The target is a universal stress protein family protein from Cytophagaceae.

Target sequence: MKTAFYATDCSVDSALALRRWQTANPNESLRLTILHSYDLDDSLALTRETYRAAKQQAKARLDQWLEMLTQSWAGELNPETLLASPELAITMHLLLRSYDFLLLDEQVISETILHQTKVKVCRLTDHELCLLTI

Starting nanobody, numbered sequentially along the chain: EVQLVESGGGVVQPGGSLRLSCAASGFNLSRSDLYWYRQAAGIERELIARILSIPLPEYVDSVKGRFTISRDNSENTMYLQMNSLRAEDTGLYYCAKSNGYGISPRGYIWGQGTLVTVSS

A model of the two together, with the target as the first chain:
């Protein structure tokens, strides 16, 4: 099973983008790592308590979002959260892990990082077979 | 509320320099991914420079070596130093930030823009 990475803001649109991709690729099955980055409320200091509360809220948000995707996804879903700004979180994840594919719709990512990691990019707005030959 | 306000635009001759400022209010710049975009007439906005919450600046090839993005966390302000300006650098310059829920330009917080005109 090929591996893929996707960063989500937990919006309905991001779930719909993944569902449309799976519908367009009915014979494809991916082990998808889904990252939801989170931050502290700007008014809060970083403490053990504020960190734990923010992580719990991010995990809850991601778990609820996954319910929109689970029944329509053919492969595996591996949810993760990270306390970081969104592009930094994506960058750290790509540098520290290896994936066959990066699924993108509108996320901003460094071209330098893409070239360095050699991950294959699959745009979710394309209807072409951008990923897999069976 | 969360706001970004650009300033420092103006008219300059080719080869000249300008420093744009992006003043932030209602949030902490130090934890944000920050961006400069520009928009020439009749063209979609293009990303030209970014700096992440860890200060890892990156630039598009067309401005690399001429423009420098930076931030001053004590003033809660981001800057774009533009050197060796060319006519093709003319446009409306925007600053933007991501947040924990806006991972794409559609969800960013945007300033209103400041105009840079490079004319001989």
């Amino acid at each position: 099973m090929k591996t893929a990475f996707y960063a989500t803001d937990c919006s309905v649109d991001s779930a719909l983008a993944l569902r449309r991709w799976q519908t367009a690729n009915p014979n494809e099955s991916l082990r998808l790592t889904i990252l939801h980055s989170y931050d502290l409320d700007d008014s809060l200091a970083l403490t053990r308590e504020t960190y734990r509360a923010a992580k719990q809220q991010a995990k809850a948000r991601l778990d609820q979002w996954l319910e929109m995707l689970t029944q329509s996804w053919a492969g595996e879903l591996n949810p993760e959260t990270l306390l970081a700004s969104p592009e930094l979180a994506i960058t750290m994840h790509l540098l520290l892990r290896s994936y066959d594919f990066l699924l993108l719709d509108e996320q901003v990512i460094s071209e330098t990082i893409l070239h360095q990691t050699k991950v294959k990019v699959c745009r979710l707005t394309d209807h072409e077979l951008c990923l897999l030959t069976i | 509320e969360v706001q970004l306000v650009e300033s420092g635009g103006g008219v300059v001759q080719p080869g000249g320099s300008l420093r744009l400022s992006c003043a932030a209010s209602g949030f902490n710049l130090s934890r944000s991914d920050l961006y400069w975009y520009r928009q020439a007439a009749g063209i979609e906005r293009e990303l030209i420079a970014r700096i992440l919450s860890i200060p890892l600046p990156e630039y598009v090839d067309s401005v690399k070596g001429r423009f420098t993005i930076s931030r001053d966390n004590s003033e809660n302000t981001m800057y774009l130093q533009m050197n060796s300006l060319r006519a093709e650098d003319t446009g409306l310059y925007y600053c933007a930030k991501s947040n924990g829920y806006g991972i794409s330009p559609r969800g960013y917080i945007w300033g209103q823009g400041t105009l840079v005109t490079v004319s001989s």

All structures and outcomes here are computed predictions, and none has been tested by experiment.

## Trial 1: R50K

R50K, in the binder's CDR2, leaves the ranking about where it was, so the starting design remains the baseline. Like arginine, lysine forms a salt bridge with target E87 and rests against target E87 and S110. Either long, positively charged side chain appears to serve.

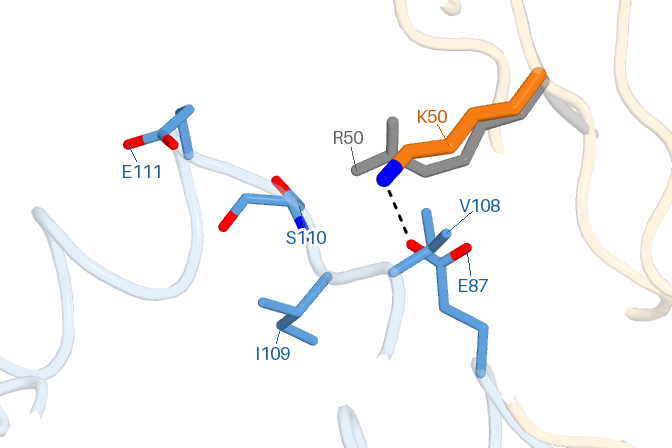
R50K near target E87 and S110, with the old side chain gray, the new one orange and target residues blue. In every panel, a dashed line is a polar contact in that particular model; some don't hold up in repeat predictions, and the text doesn't count them.

## Trial 2: D33Y+Y35K+L52F+Y101R

D33Y+Y35K+L52F+Y101R, spanning all three CDRs, ranks far lower and is discarded. In the baseline, binder D33, Y35 and L52 converge on target E87, while binder Y101 meets target H36 and R61. The variant cannot be placed reliably on the target, so its contacts are unknown. Disruption around E87 is plausible, but no single replacement can be blamed.

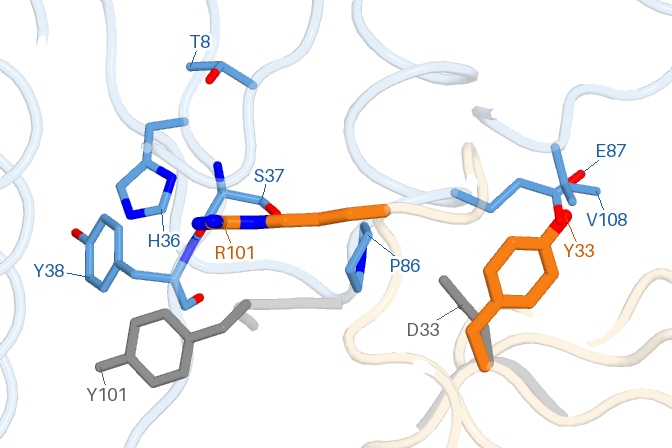
D33Y and Y101R, laid onto the earlier design's pose, with target H36, Y38, P86 and E87.

## Trial 3: E58D

With E58D in CDR2, the design ranks higher and becomes the baseline. Both glutamate and aspartate hydrogen-bond to target S110 and T112, so the contacts alone do not explain the gain. Aspartate is one methylene shorter and may make the same bonds with less flexibility to give up.

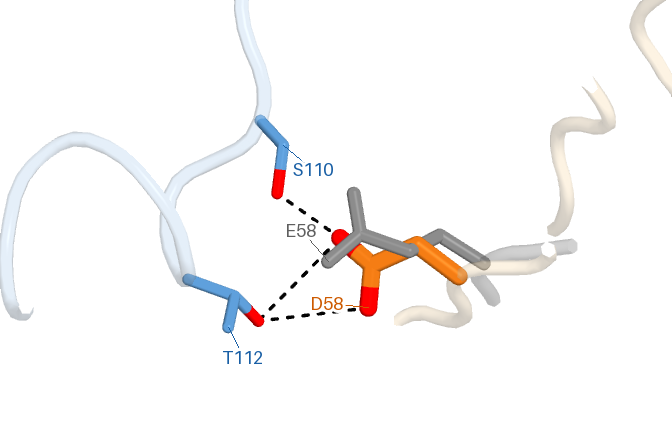
E58D beside target S110 and T112.

## Trial 4: P105L

The CDR3 replacement P105L is expected to hurt greatly, and proline stays. Proline sits against target V108, whereas leucine only grazes target E106 and V108. Binder I103 gains contact with target A7, but hydrogen bonds disappear between binder S104 and target E106 and between binder D58 and target T112. Proline's ring restricts the backbone and probably holds the loop in a shape that suits this surface.

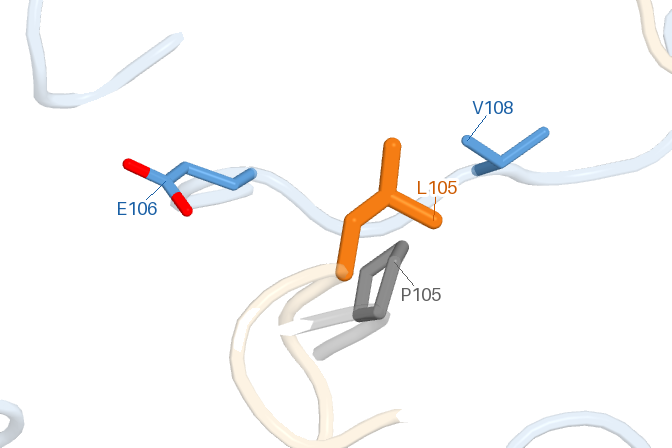
P105L with target E106 and V108.

## Trial 5: S53P+S98Y+G102S+I103L

S53P+S98Y+G102S+I103L ranks higher, and all four replacements enter the baseline. In CDR2, position 53 trades a hydrogen bond to target S85 for packing against target S85 and L88. In CDR3, Y98 keeps the contact with target P86, and S102, like the glycine before it, only brushes the target. Binder L103 retains isoleucine's contacts with target T8, D9 and Q107 and also reaches A7 and P86. Closer nonpolar packing may explain the gain, although the individual contributions cannot be separated.

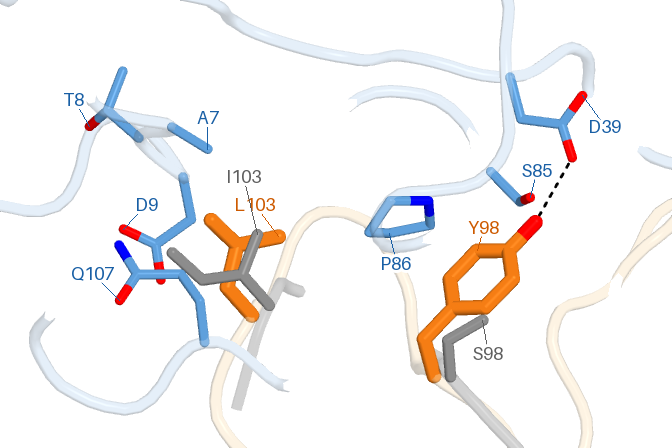
I103L and S98Y with target A7, T8, D9, P86 and Q107.

## Trial 6: G26N+D33Y+R50V+S104Y

The combination G26N+D33Y+R50V+S104Y ranks much lower and is dropped. Binder G26 has little contact to lose, but D33 hydrogen-bonds to target S85 and E87, R50 pairs with the charge of target E87, and S104 hydrogen-bonds to target E106. No dependable arrangement of the complex emerges. Changing several polar partners together is a likely cause, though none is isolated here.

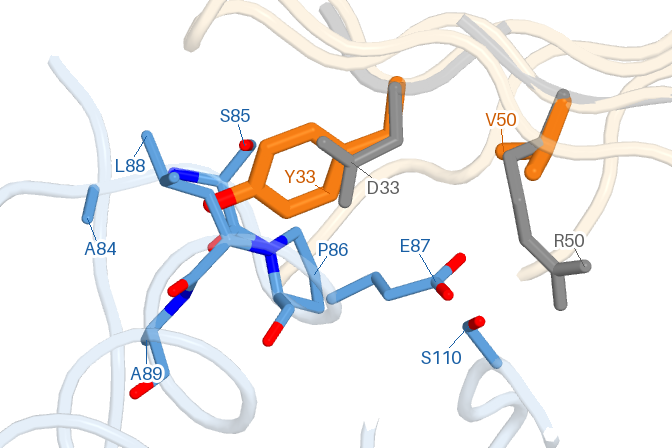
D33Y and R50V, overlaid on the earlier design's pose, with target S85, E87 and S110.

## Trial 7: N28T

N28T in CDR1 makes no appreciable difference and is not kept. The hydrogen bond to target D42 comes from the binder's backbone and survives the replacement, which probably explains the tolerance.

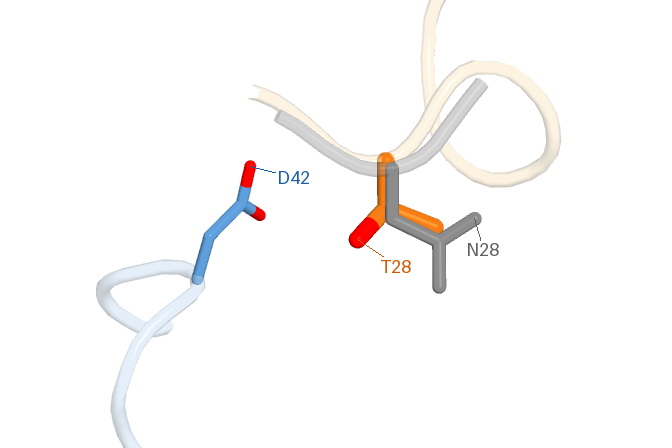
N28T beside target D42.

## Trial 8: Y101F

Y101F in CDR3 ranks about level with the baseline, which keeps tyrosine. Although binder Y101 meets target H36 and R61 in the starting design, it now only skims target D9, as does phenylalanine. Its hydroxyl seems to add little in this setting.

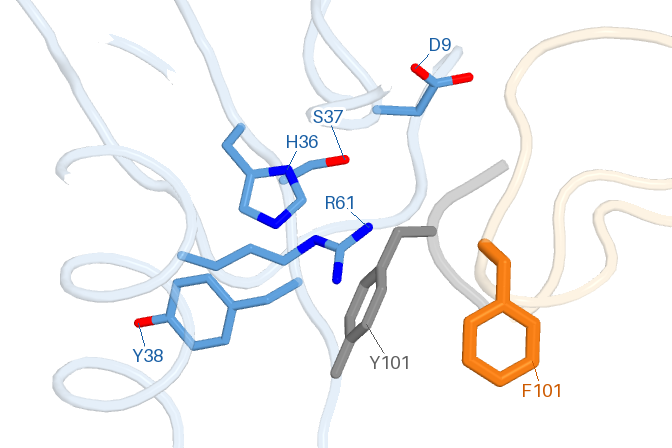
Y101F with target D9, H36, Y38 and R61.

## Trial 9: P57T

P57T in CDR2 is expected to help and is carried forward. Neither residue makes a lasting contact with the target, so direct contacts do not account for the result. Threonine allows more backbone freedom and might let the neighboring binder D58 settle more favorably, but this is conjecture.

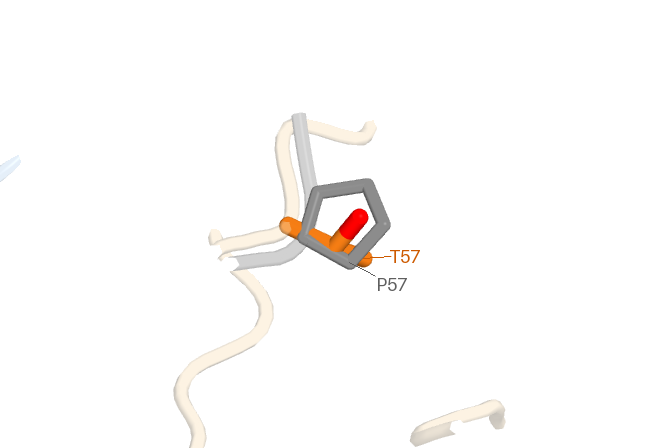
P57T, with no target residue near enough to be drawn.

## Trial 10: Y108R

The design ranks lower with Y108R in CDR3, and the baseline stands. The binder's tyrosine lies against target V108, while arginine finds no steady partner. A hydrogen bond from binder framework residue K64 to target T112 is also lost. Binder R50 gains packing on target E87, and binder Y101 on target Y38 and R61, apparently without compensating. An aromatic ring probably covers the nonpolar valine better than a charged group does.

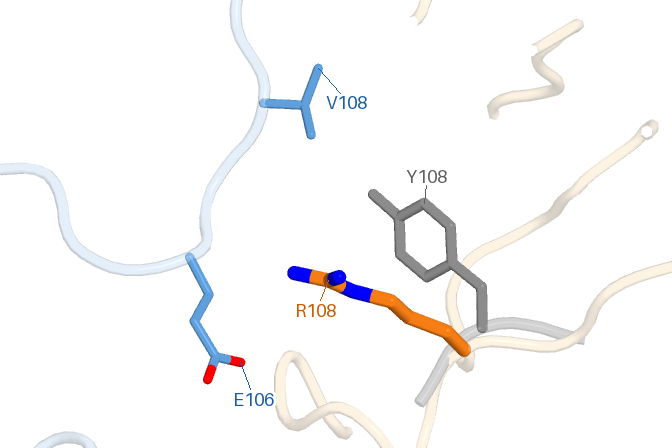
Binder replacement Y108R near target E106 and V108.

## Trial 11: D33M

D33M in CDR1 ranks far lower and is rejected. The aspartate fits against target S85 and E87, hydrogen-bonding to S85 and to the backbone of E87. With methionine, the binder has no reliable predicted placement. A longer, nonpolar side chain presumably cannot stand in for those bonds.

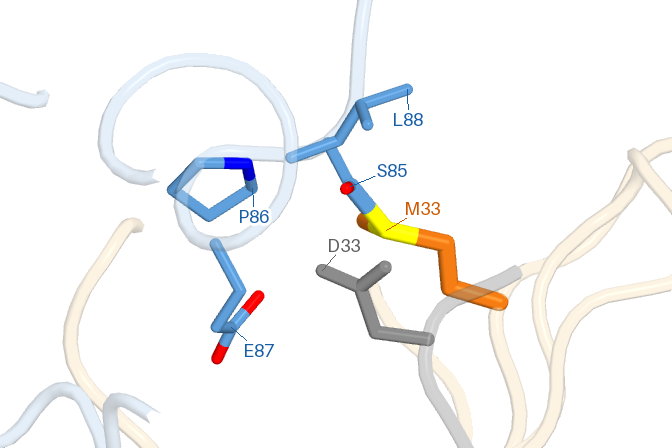
D33M with target S85, P86, E87 and L88.

## Trial 12: D33G

D33G is expected to hurt severely and is set aside. Glycine removes the side chain that engages target S85 and E87, and the modelled complex again becomes uncertain. Since glycine adds no bulk, crowding alone is unlikely to explain the sensitivity of this position.

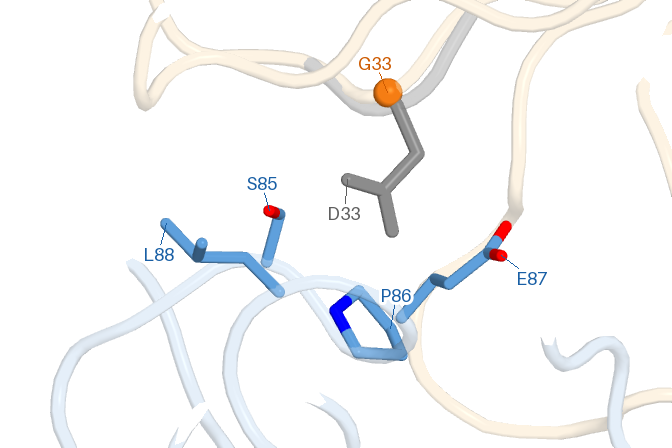
D33G, laid onto the earlier design's pose, with target S85 through L88.

## Trial 13: Y35M

With Y35M in CDR1, the design ranks far below the baseline, so tyrosine is retained. It hydrogen-bonds to target E87 while resting against target V108, and the methionine variant yields no trustworthy binding geometry. Methionine offers nonpolar surface but lacks both the hydroxyl and the rigid ring, either of which may matter.

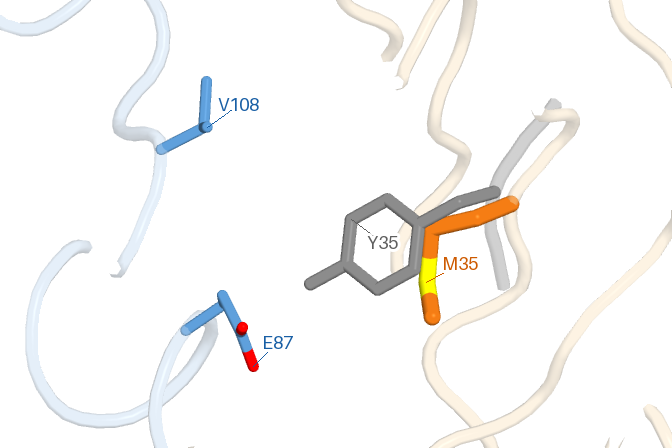
Y35M with target E87 and V108.

## Trial 14: D33N

D33N ranks much lower and is not adopted. Asparagine nearly matches aspartate in size and can form hydrogen bonds, yet where the binder sits can no longer be predicted with confidence. Together with the methionine and glycine results, this suggests that target S85 and the E87 backbone favor a compact, charged carboxylate, in which both oxygens can accept hydrogen bonds.

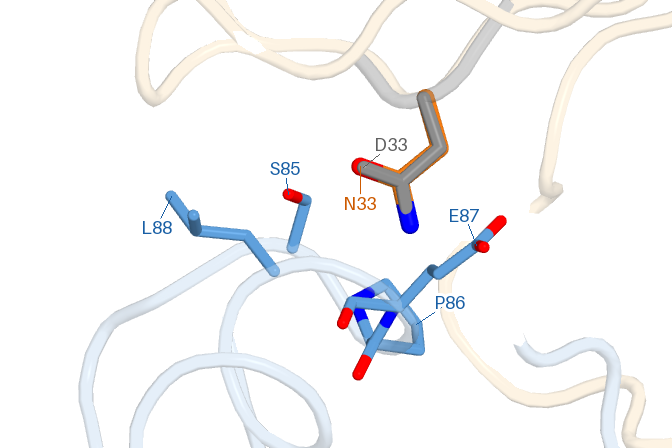
D33N, overlaid on the earlier design's pose, with target S85 through L88.

## Trial 15: I54V

I54V in CDR2 is essentially neutral, and the baseline keeps isoleucine. Both branched, nonpolar side chains lean on target L88, so the extra carbon of isoleucine appears dispensable.

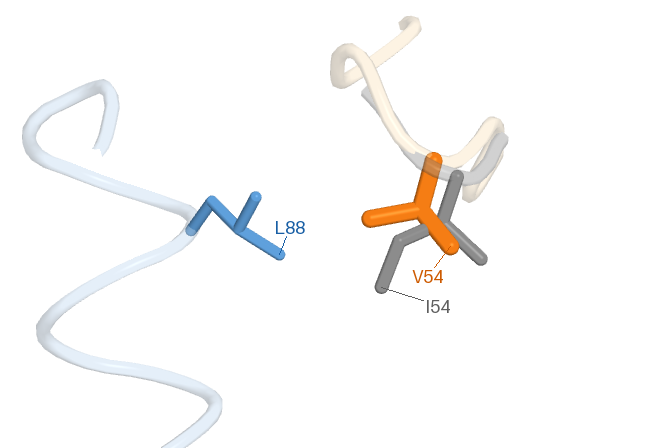
I54V beside target L88.

## What the target favors

The best design is the baseline from trial 9. It carries S53P+P57T+E58D+S98Y+G102S+I103L, ranks far higher than the start and has a confidently predicted interface.

Final sequence: EVQLVESGGGVVQPGGSLRLSCAASGFNLSRSDLYWYRQAAGIERELIARILPIPLTDYVDSVKGRFTISRDNSENTMYLQMNSLRAEDTGLYYCAKYNGYSLSPRGYIWGQGTLVTVSS

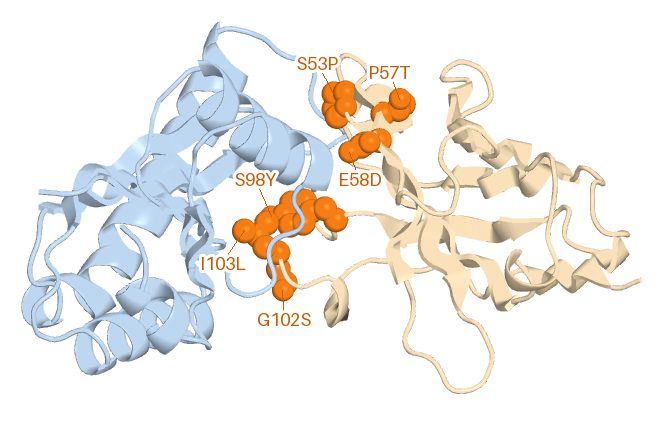
The whole final complex, with the target pale blue, the binder pale orange and side chains that differ from the start as orange spheres.

The predictions favor a binder organized around target S85 to L88. Its polar core is an aspartate at binder position 33, a tyrosine at 35 and a positive charge, arginine or lysine, at 50, all engaging target E87. Nonpolar side chains at binder positions 52 to 54 cover target L88, with isoleucine or valine about equally suitable at 54.

Around this core, binder R31 forms salt bridges with target D39 and D42, though no trial tests it. Aspartate is preferred to glutamate at binder position 58, facing target S110 and T112, and threonine to proline at 57. Binder P53, Y98, S102 and L103 are favored as a group, with Y98 and L103 meeting target P86. Binder P105 and Y108 supply ring-shaped side chains against target V108.

The predictions argue against replacing binder D33, even with asparagine, and against exchanging the rings at 35, 105 and 108 for the flexible side chains tried. Conservative replacements at binder positions 28 and 101 are tolerated but bring no expected gain.